# Nanobody swaps against a bacterial methyltransferase

The target is bacterial methylated-DNA--protein-cysteine methyltransferase.

Target sequence: MIRYKTFTSPLGTMLAAANEHGLTRVDFIDSKYMRPVDPDWQEDTKHPSLVACEKQLAEYFEGERAVFDLPLNPRGTPFQKRIWEEISGVAYGETIIYSELARRAGSPGSSRAAGAATGRNPIAIIVPCHRIVGADGSLTGYAGGLPRKTRLLELEGVLQGSLV

Starting nanobody, numbered sequentially: QVQLVESGGGLVQAGGSLRLSCAASGYTSGIYRMGWFRQAPGKEREGVAAMYKAGDRALYADSVKGRFTISRDKGKNTVYLQMDSLKPEDTATYYCAANSLGESLGLSYHWGQGTQVTVSS

Co-folded model of the target and the binder:
């Protein structure tokens, strides 16, 4: 049984979903790969993992949390899961490029496939795919949109404006 | 929606110190950076110092490095600017500024009303 809730954030309305083993989806409701809520899912605004997710994301947006403590159970291929695990290892305020992500996941030379898996990340922010960037410093893409990726990197201090 | 209230400005002799504070209230969700700008008569507004909430990282203008220190209260949307070794050229209206995430493009600044700092020789 999948339980879900929606909640507001400074970057737009989000949805979180969980099963008995952990979070299966966290994303913006208008994200590229977001599908309509499955009729078999049950809204549960008091589910412990969903409440904790909302609370920890609120702390993150306030700049008070750099590390999440939430149970995750994303579905995906073995390759996708390896990529998402390596993404989870990229620390707050740091970035790596797609070719390095592919190398860490045991698939050097597969940066295009690593990018595709990165875009399919079902657990936005908590699995920090916004920290994966192009070799030329370009942001390249983000399922939630480049404006959101820019703001997440600014929040984390990766992108710094001038004093002006 | 967001309101910034500065305090701590005043008149001080050269070599003296002042401490400015700025509190954000209202809709403060998503504020990730707060800082200070200043504007002297006949000059353009310039950045002085900024602080990111995450990691307490600070940026300073070259003209104030080593003399000014920006800090914040953890868990609050309040920043301080400790200004030491003040010079007459530091005389200006000092404005608190805050940046919020929001879905709008580009950096958006929320501005306070300003507080006057006058440094006499």
């Amino acid at each position: 049984m999948i339980r879900y809730k929606t909640f507001t954030s400074p970057l737009g309305t989000m949805l979180a979903a969980a099963n008995e083993h952990g979070l299966t989806r966290v994303d913006f409701i208008d994200s590229k790969y977001m599908r309509p809520v499955d009729p078999d899912w049950q809204e549960d605004t008091k589910h412990p993992s969903l409440v904790a997710c909302e609370k920890q994301l609120a702390e993150y947006f306030e700049g008070e949390r750099a590390v999440f403590d939430l149970p995750l159970n994303p579905r995906g291929t073995p390759f996708q899961k390896r990529i998402w695990e390596e993404i989870s290892g990229v620390a707050y305020g740091e970035t790596i490029i797609y070719s390095e992500l592919a190398r860490r996941a045991g698939s050097p030379g597969s940066s295009r496939a690593a990018g595709a898996a990165t875009g399919r990340n079902p657990i936005a922010i908590i699995v920090p795919c916004h920290r994966i960037v192009g070799a030329d410093g370009s942001l390249t893409g983000y399922a939630g949109g480049l404006p959101r990726k820019t703001r997440l990197l600014e929040l984390e201090g990766v992108l710094q404006g001038s004093l002006v | 929606q967001v309101q910034l209230v500065e305090s701590g400005g005043g008149l001080v002799q050269a070599g003296g110190s002042l401490r400015l504070s700025c509190a954000a209230s209202g809709y403060t969700s998503g504020i990730y950076r707060m800082g200070w700008f200043r504007q002297a008569p006949g000059k353009e507004r310039e950045g002085v110092a900024a602080m990111y909430k995450a990691g307490d990282r600070a940026l300073y203008a070259d003209s104030v490095k080593g003399r000014f220190t920006i800090s914040r209260d953890k868990g609050k949307n309040t920043v301080y600017l400790q200004m030491d070794s003040l010079k007459p050229e530091d005389t200006a209206t000092y404005y608190c500024a805050a940046n919020s995430l929001g879905e709008s493009l580009g950096l958006s600044y929320h501005w306070g009303q300003g507080t006057q700092v006058t440094v006499s020789s």

All structures and binding effects here are computed, and only experiments could confirm them.

## The binder's CDR loops

The starting binder has no reliable pose, so Gly30 in CDR1 has no known partners. What does p.Gly30Tyr do?

Prediction: Computed binding goes up, making this the current lead. Tyr30 rests against target Pro10, Phe61 and Glu62, and its backbone hydrogen-bonds to Glu62. The ring probably supplies an anchoring surface that glycine lacks.

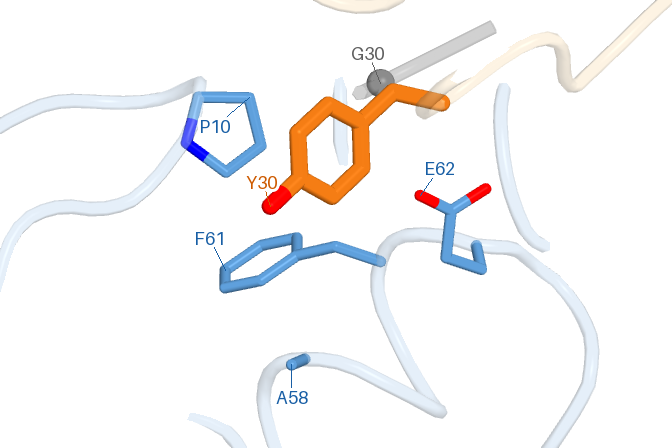
The p.Gly30Tyr site with target Pro10, Phe61 and Glu62; old side chains are gray, new ones orange and target residues blue. Each close-up shows one of several predicted models, with close polar atoms joined by dashes; the description keeps to bonds found in a majority of the models.

In CDR2, Lys53 touches target Gly63, hydrogen-bonds to the Glu62 backbone and forms a salt bridge with Glu64. Leu59 meets target Gln160 and Leu163. How do p.Lys53Asp and p.Leu59Tyr fare together?

Prediction: Computed binding drops sharply, and no dependable pose remains. Aspartate may repel the glutamates, or tyrosine may crowd its site.

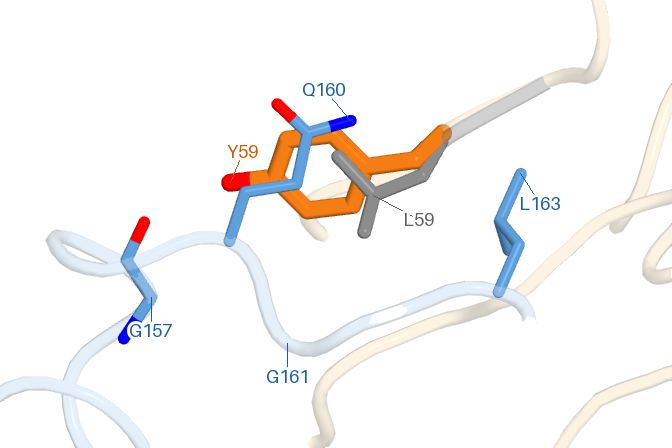
The p.Leu59Tyr swap overlaid on the earlier pose, with target Gln160 and Leu163.

In CDR3, Leu101 lies against target Pro10 and Phe61, while Ser104 has no consistent partner. What follows from p.Leu101Glu with p.Ser104Tyr?

Prediction: The pair is predicted to be very harmful, leaving the pose uncertain. Putting a charge on a nonpolar patch is a plausible cause, but Tyr104 may contribute.

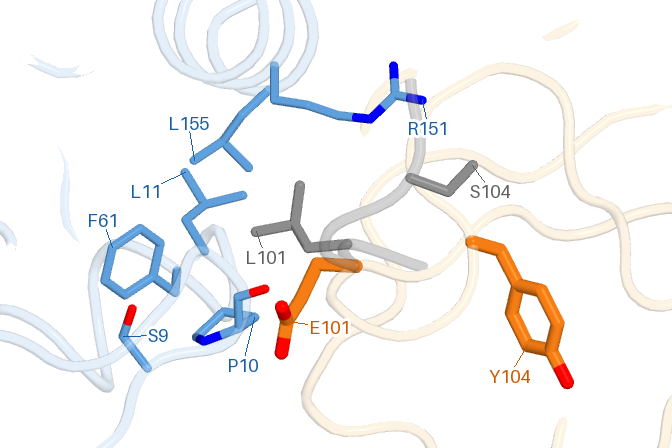
The p.Leu101Glu and p.Ser104Tyr swaps overlaid on the earlier pose, with target Pro10, Phe61 and Arg151.

Arg33 in CDR1 hydrogen-bonds to the backbone of target Ser162. What is the effect of p.Arg33Gln?

Prediction: Computed binding falls steeply, and the binder cannot be placed reliably. Glutamine can also donate hydrogen bonds, so arginine's reach or charge probably matters.

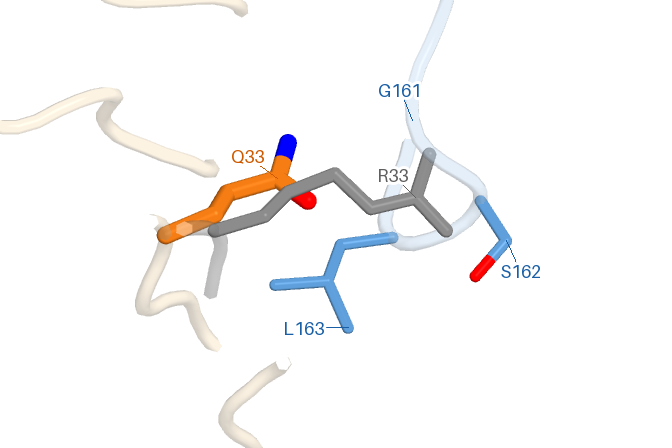
The p.Arg33Gln site with target Gly161, Ser162 and Leu163.

Ser29 in CDR1 only grazes target Glu62. How does p.Ser29Lys compare?

Prediction: This swap is predicted to be helpful and joins the current lead. Lys29 also just brushes Glu62, while Ala54 gains contact with target Glu156 and Tyr30 loses its backbone hydrogen bond. The contacts explain little, though attraction between opposite charges may help.

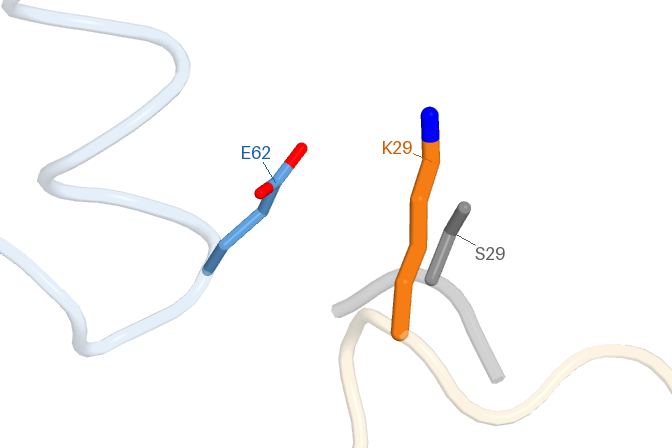
The p.Ser29Lys site with target Glu62.

Arg57 in CDR2 touches target Gly157 and Gln160 and hydrogen-bonds to the Gly157 backbone. What happens with p.Arg57Lys?

Prediction: Computed binding is about unchanged, and the current lead keeps arginine. Lysine loses the packing but retains the hydrogen bond, while Arg33 and Tyr52 gain bonds to the target's Gln160 backbone. Either long, positive side chain seems adequate.

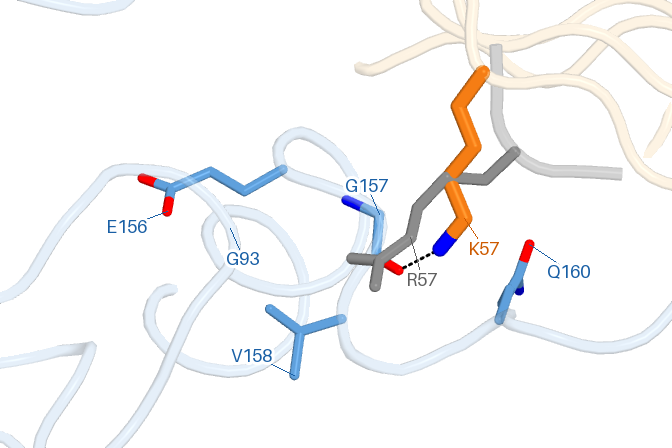
The p.Arg57Lys site with target Gly157 and Gln160.

Tyr30 covers target Pro10, Phe61 and Glu62. Tyr32, also in CDR1, sits against helical target residues Glu154 and Leu155, hydrogen-bonding to Glu154. What do p.Tyr30Gly and p.Tyr32Phe do?

Prediction: Computed binding goes down. Gly30 scarcely reaches the target, and Phe32, lacking a hydroxyl, keeps only Leu155. The first design suggests that losing Tyr30 is costly, but the share due to Phe32 is unknown.

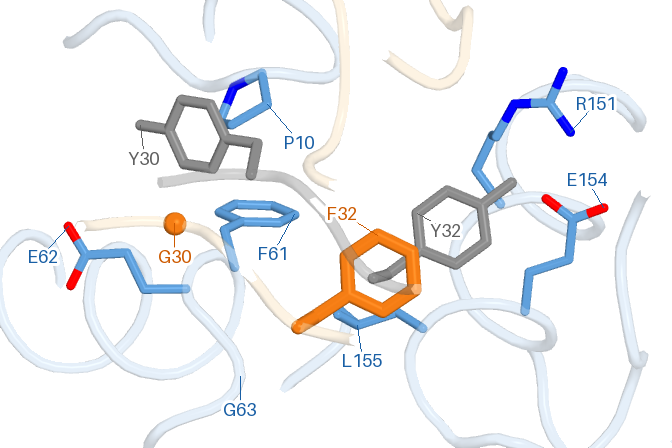
The p.Tyr30Gly and p.Tyr32Phe sites with target Pro10, Phe61, Glu154 and Leu155.

## The target's C-terminal tail and nearby helices

In CDR2, Ala50 lightly touches target Leu163, and Leu59 contacts both Leu163 and Gln160. What comes of p.Ala50Trp with p.Leu59His?

Prediction: The combination is predicted to be severely harmful, with no trustworthy pose. Tryptophan may leave the tail too little room, or histidine may replace leucine's nonpolar surface poorly.

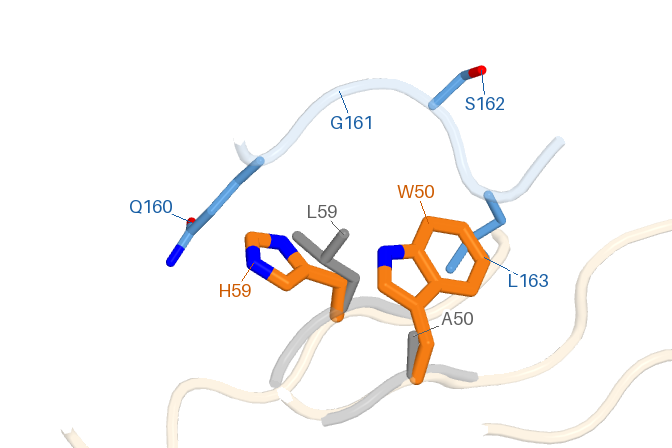
The p.Ala50Trp and p.Leu59His swaps overlaid on the earlier pose, with target Gln160 through Leu163.

In CDR3, Glu103 has no lasting contact. Leu105 touches target Pro147 and hydrogen-bonds through its backbone to target Arg151. How do p.Glu103Asp and p.Leu105Ile fare?

Prediction: Computed binding goes up, and both swaps enter the current lead. The backbone of Asp103 now bonds to Arg151, while Ile105 nestles against Pro147 and Arg151. Along the target's tail, Arg33 gains a bond to the Gln160 backbone and Leu59 trades Leu163 for Val164. The loop may fit better, though neither swap can be credited alone.

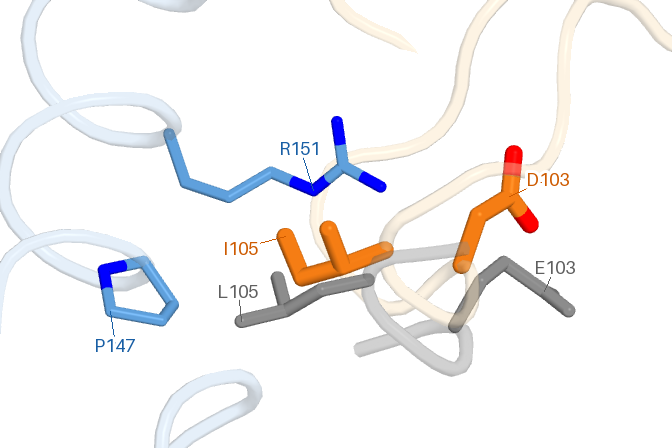
The p.Glu103Asp and p.Leu105Ile sites with target Pro147 and Arg151.

Tyr32 still contacts target Glu154 and Leu155, with its hydrogen bond to Glu154. What does p.Tyr32Leu change?

Prediction: It is predicted to be harmful. Leu32 keeps only Leu155, and the bond from Asp103 to target Arg151 disappears. Tyrosine probably suits this mixed surface by offering both a ring and a polar tip.

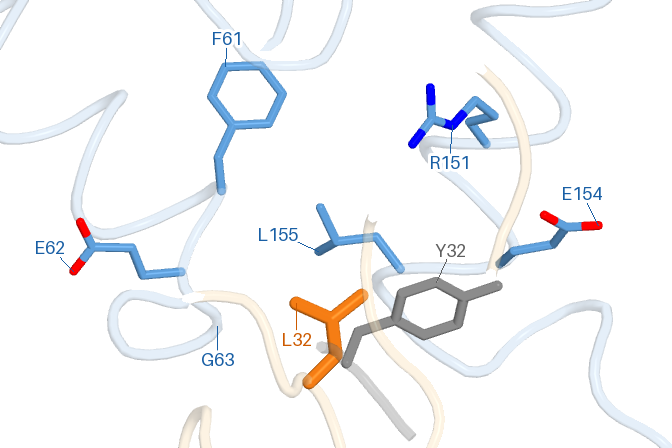
The p.Tyr32Leu site with target Arg151, Glu154 and Leu155.

Tyr30 lies on target Pro10, Phe61 and Glu62, while Arg57 touches target Gly157 and bonds to its backbone. What is the result of p.Tyr30Glu with p.Arg57Thr?

Prediction: Computed binding plunges, and the pose becomes unreliable. Glutamate replaces the ring with a negative charge near Glu62, and threonine may be too short to reach Gly157. Either could be responsible.

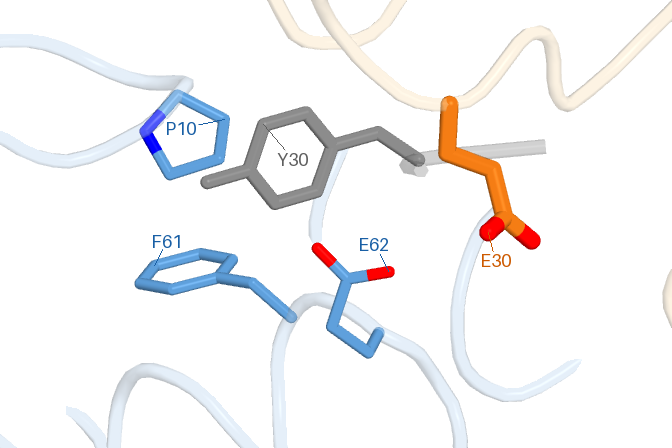
The p.Tyr30Glu site with target Pro10, Phe61 and Glu62.

## CDR2 and the contacts around CDR3

Ala54 in CDR2 touches target Tyr92, and Arg57 retains its contact and backbone bond with target Gly157. What do p.Ala54Val and p.Arg57Lys do together?

Prediction: Computed binding rises greatly, and this design becomes the current lead. Val54 fits against target Gly63, Glu64 and Tyr92, forming a backbone-to-backbone hydrogen bond with Gly63. Lys57 only skims Gly157. Framework Phe37 reaches target Ser162 and Leu107 reaches target Glu154, although Tyr32 loses its hydrogen bond. Because p.Arg57Lys alone was neutral in an earlier design, fuller packing by valine is the likelier cause.

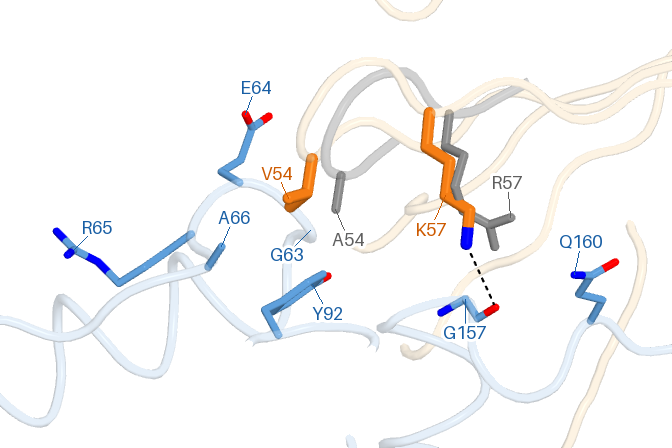
The p.Ala54Val and p.Arg57Lys sites with target Gly63, Glu64, Tyr92 and Gly157.

Neighboring Gly55 has no regular target contact. How does p.Gly55Ser fare?

Prediction: This swap is predicted to be very harmful. Ser55 finds no steady partner either. Tyr32 regains its hydrogen bond, but Lys53 loses contact with target Gly63 and Val54 loses its bond there. The loop may need a backbone shape that glycine adopts more easily.

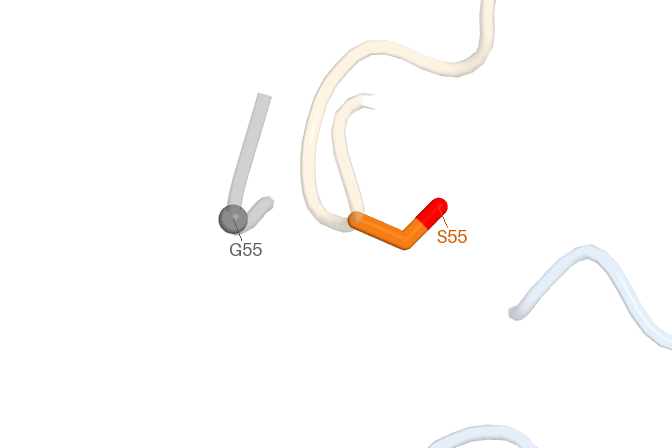
The p.Gly55Ser site, with no target residue near enough to draw.

Tyr32 rests on target Glu154 and Leu155, and Ser104 brushes target Arg151. What follows from p.Tyr32Leu with p.Ser104Pro?

Prediction: Computed binding goes down, and the binder shifts. Leu32 meets Arg151 and Leu155, and the Pro104 backbone bonds to Arg151, but Arg33 loses its hold on target Gln160 and Leu163. Leu32 was unfavorable before and may be again; proline's own effect is unresolved.

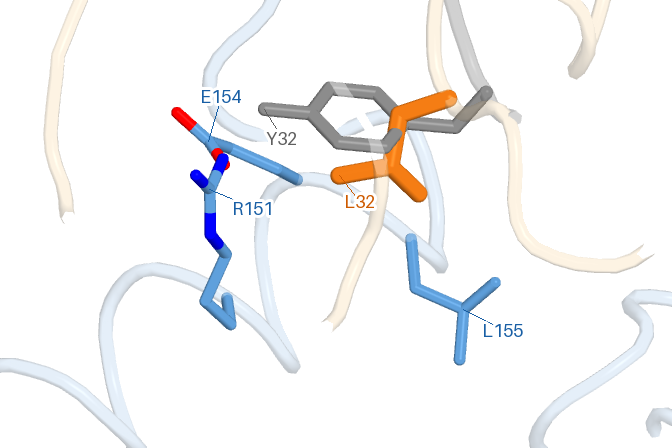
The p.Tyr32Leu site with target Arg151, Glu154 and Leu155, the old binder overlaid on the new pose.

Gly102 in CDR3 makes only glancing contact with target Pro10. What is the effect of p.Gly102Asp?

Prediction: Computed binding declines. Asp102 is just as marginal at Pro10, while Phe37 loses target Ser162 and Val54 loses its bond to target Gly63. The local contacts do not explain this, though a less flexible loop might.

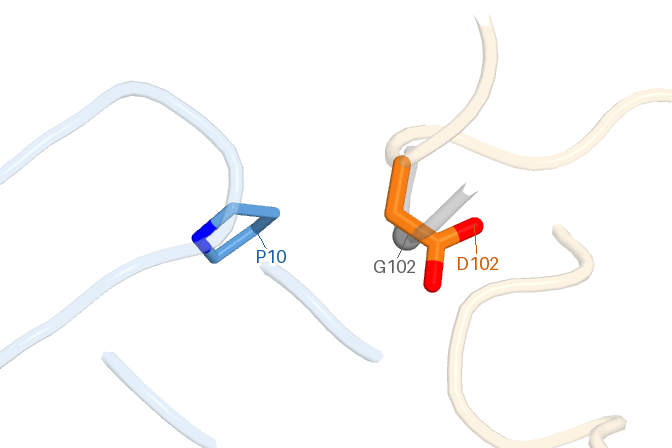
The p.Gly102Asp site with target Pro10.

## What the target wants

The best design carries p.Ser29Lys, p.Gly30Tyr, p.Ala54Val, p.Arg57Lys, p.Glu103Asp and p.Leu105Ile. It has a confident modelled interface and far better predicted binding than the start.

Final sequence: QVQLVESGGGLVQAGGSLRLSCAASGYTKYIYRMGWFRQAPGKEREGVAAMYKVGDKALYADSVKGRFTISRDKGKNTVYLQMDSLKPEDTATYYCAANSLGDSIGLSYHWGQGTQVTVSS

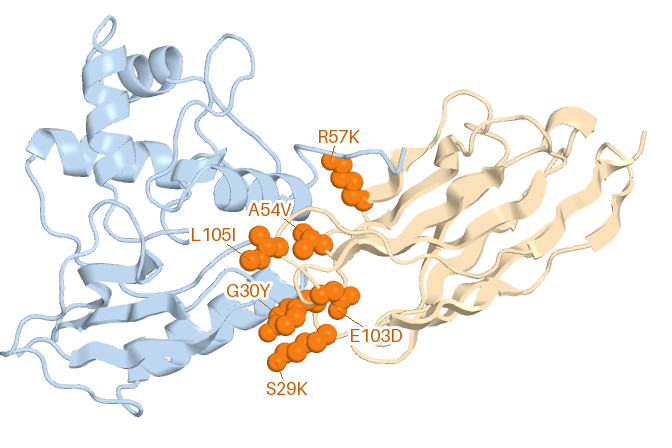
The final complex, target pale blue and binder pale orange, with side chains that differ from the start as orange spheres.

The predictions favor covering target Pro10 and Phe61 with aromatic and nonpolar side chains, here Tyr30 and Leu101. Beside that patch, target Glu62 and Glu64 suit positive partners: in the final model they form salt bridges with Lys29 and Lys53, respectively. A compact, branched Val54 fits against target Gly63 and Tyr92.

At target Glu154 and Leu155, Tyr32 is preferred to leucine, while target Arg151 bonds to the CDR3 backbone at Ser100 and Gly106. The target's tail favors a long, positive Arg33 and is also held by binder Phe37, Ala50, Leu59 and Tyr109. Binder position 57 accepts arginine or lysine.

The predictions argue for keeping the binder's Gly55 and Gly102, even though they hardly contact the target. On the weaker evidence of paired swaps, they also discourage negative charges at binder positions 30, 53 and 101, and aromatic rings at 50 and 59.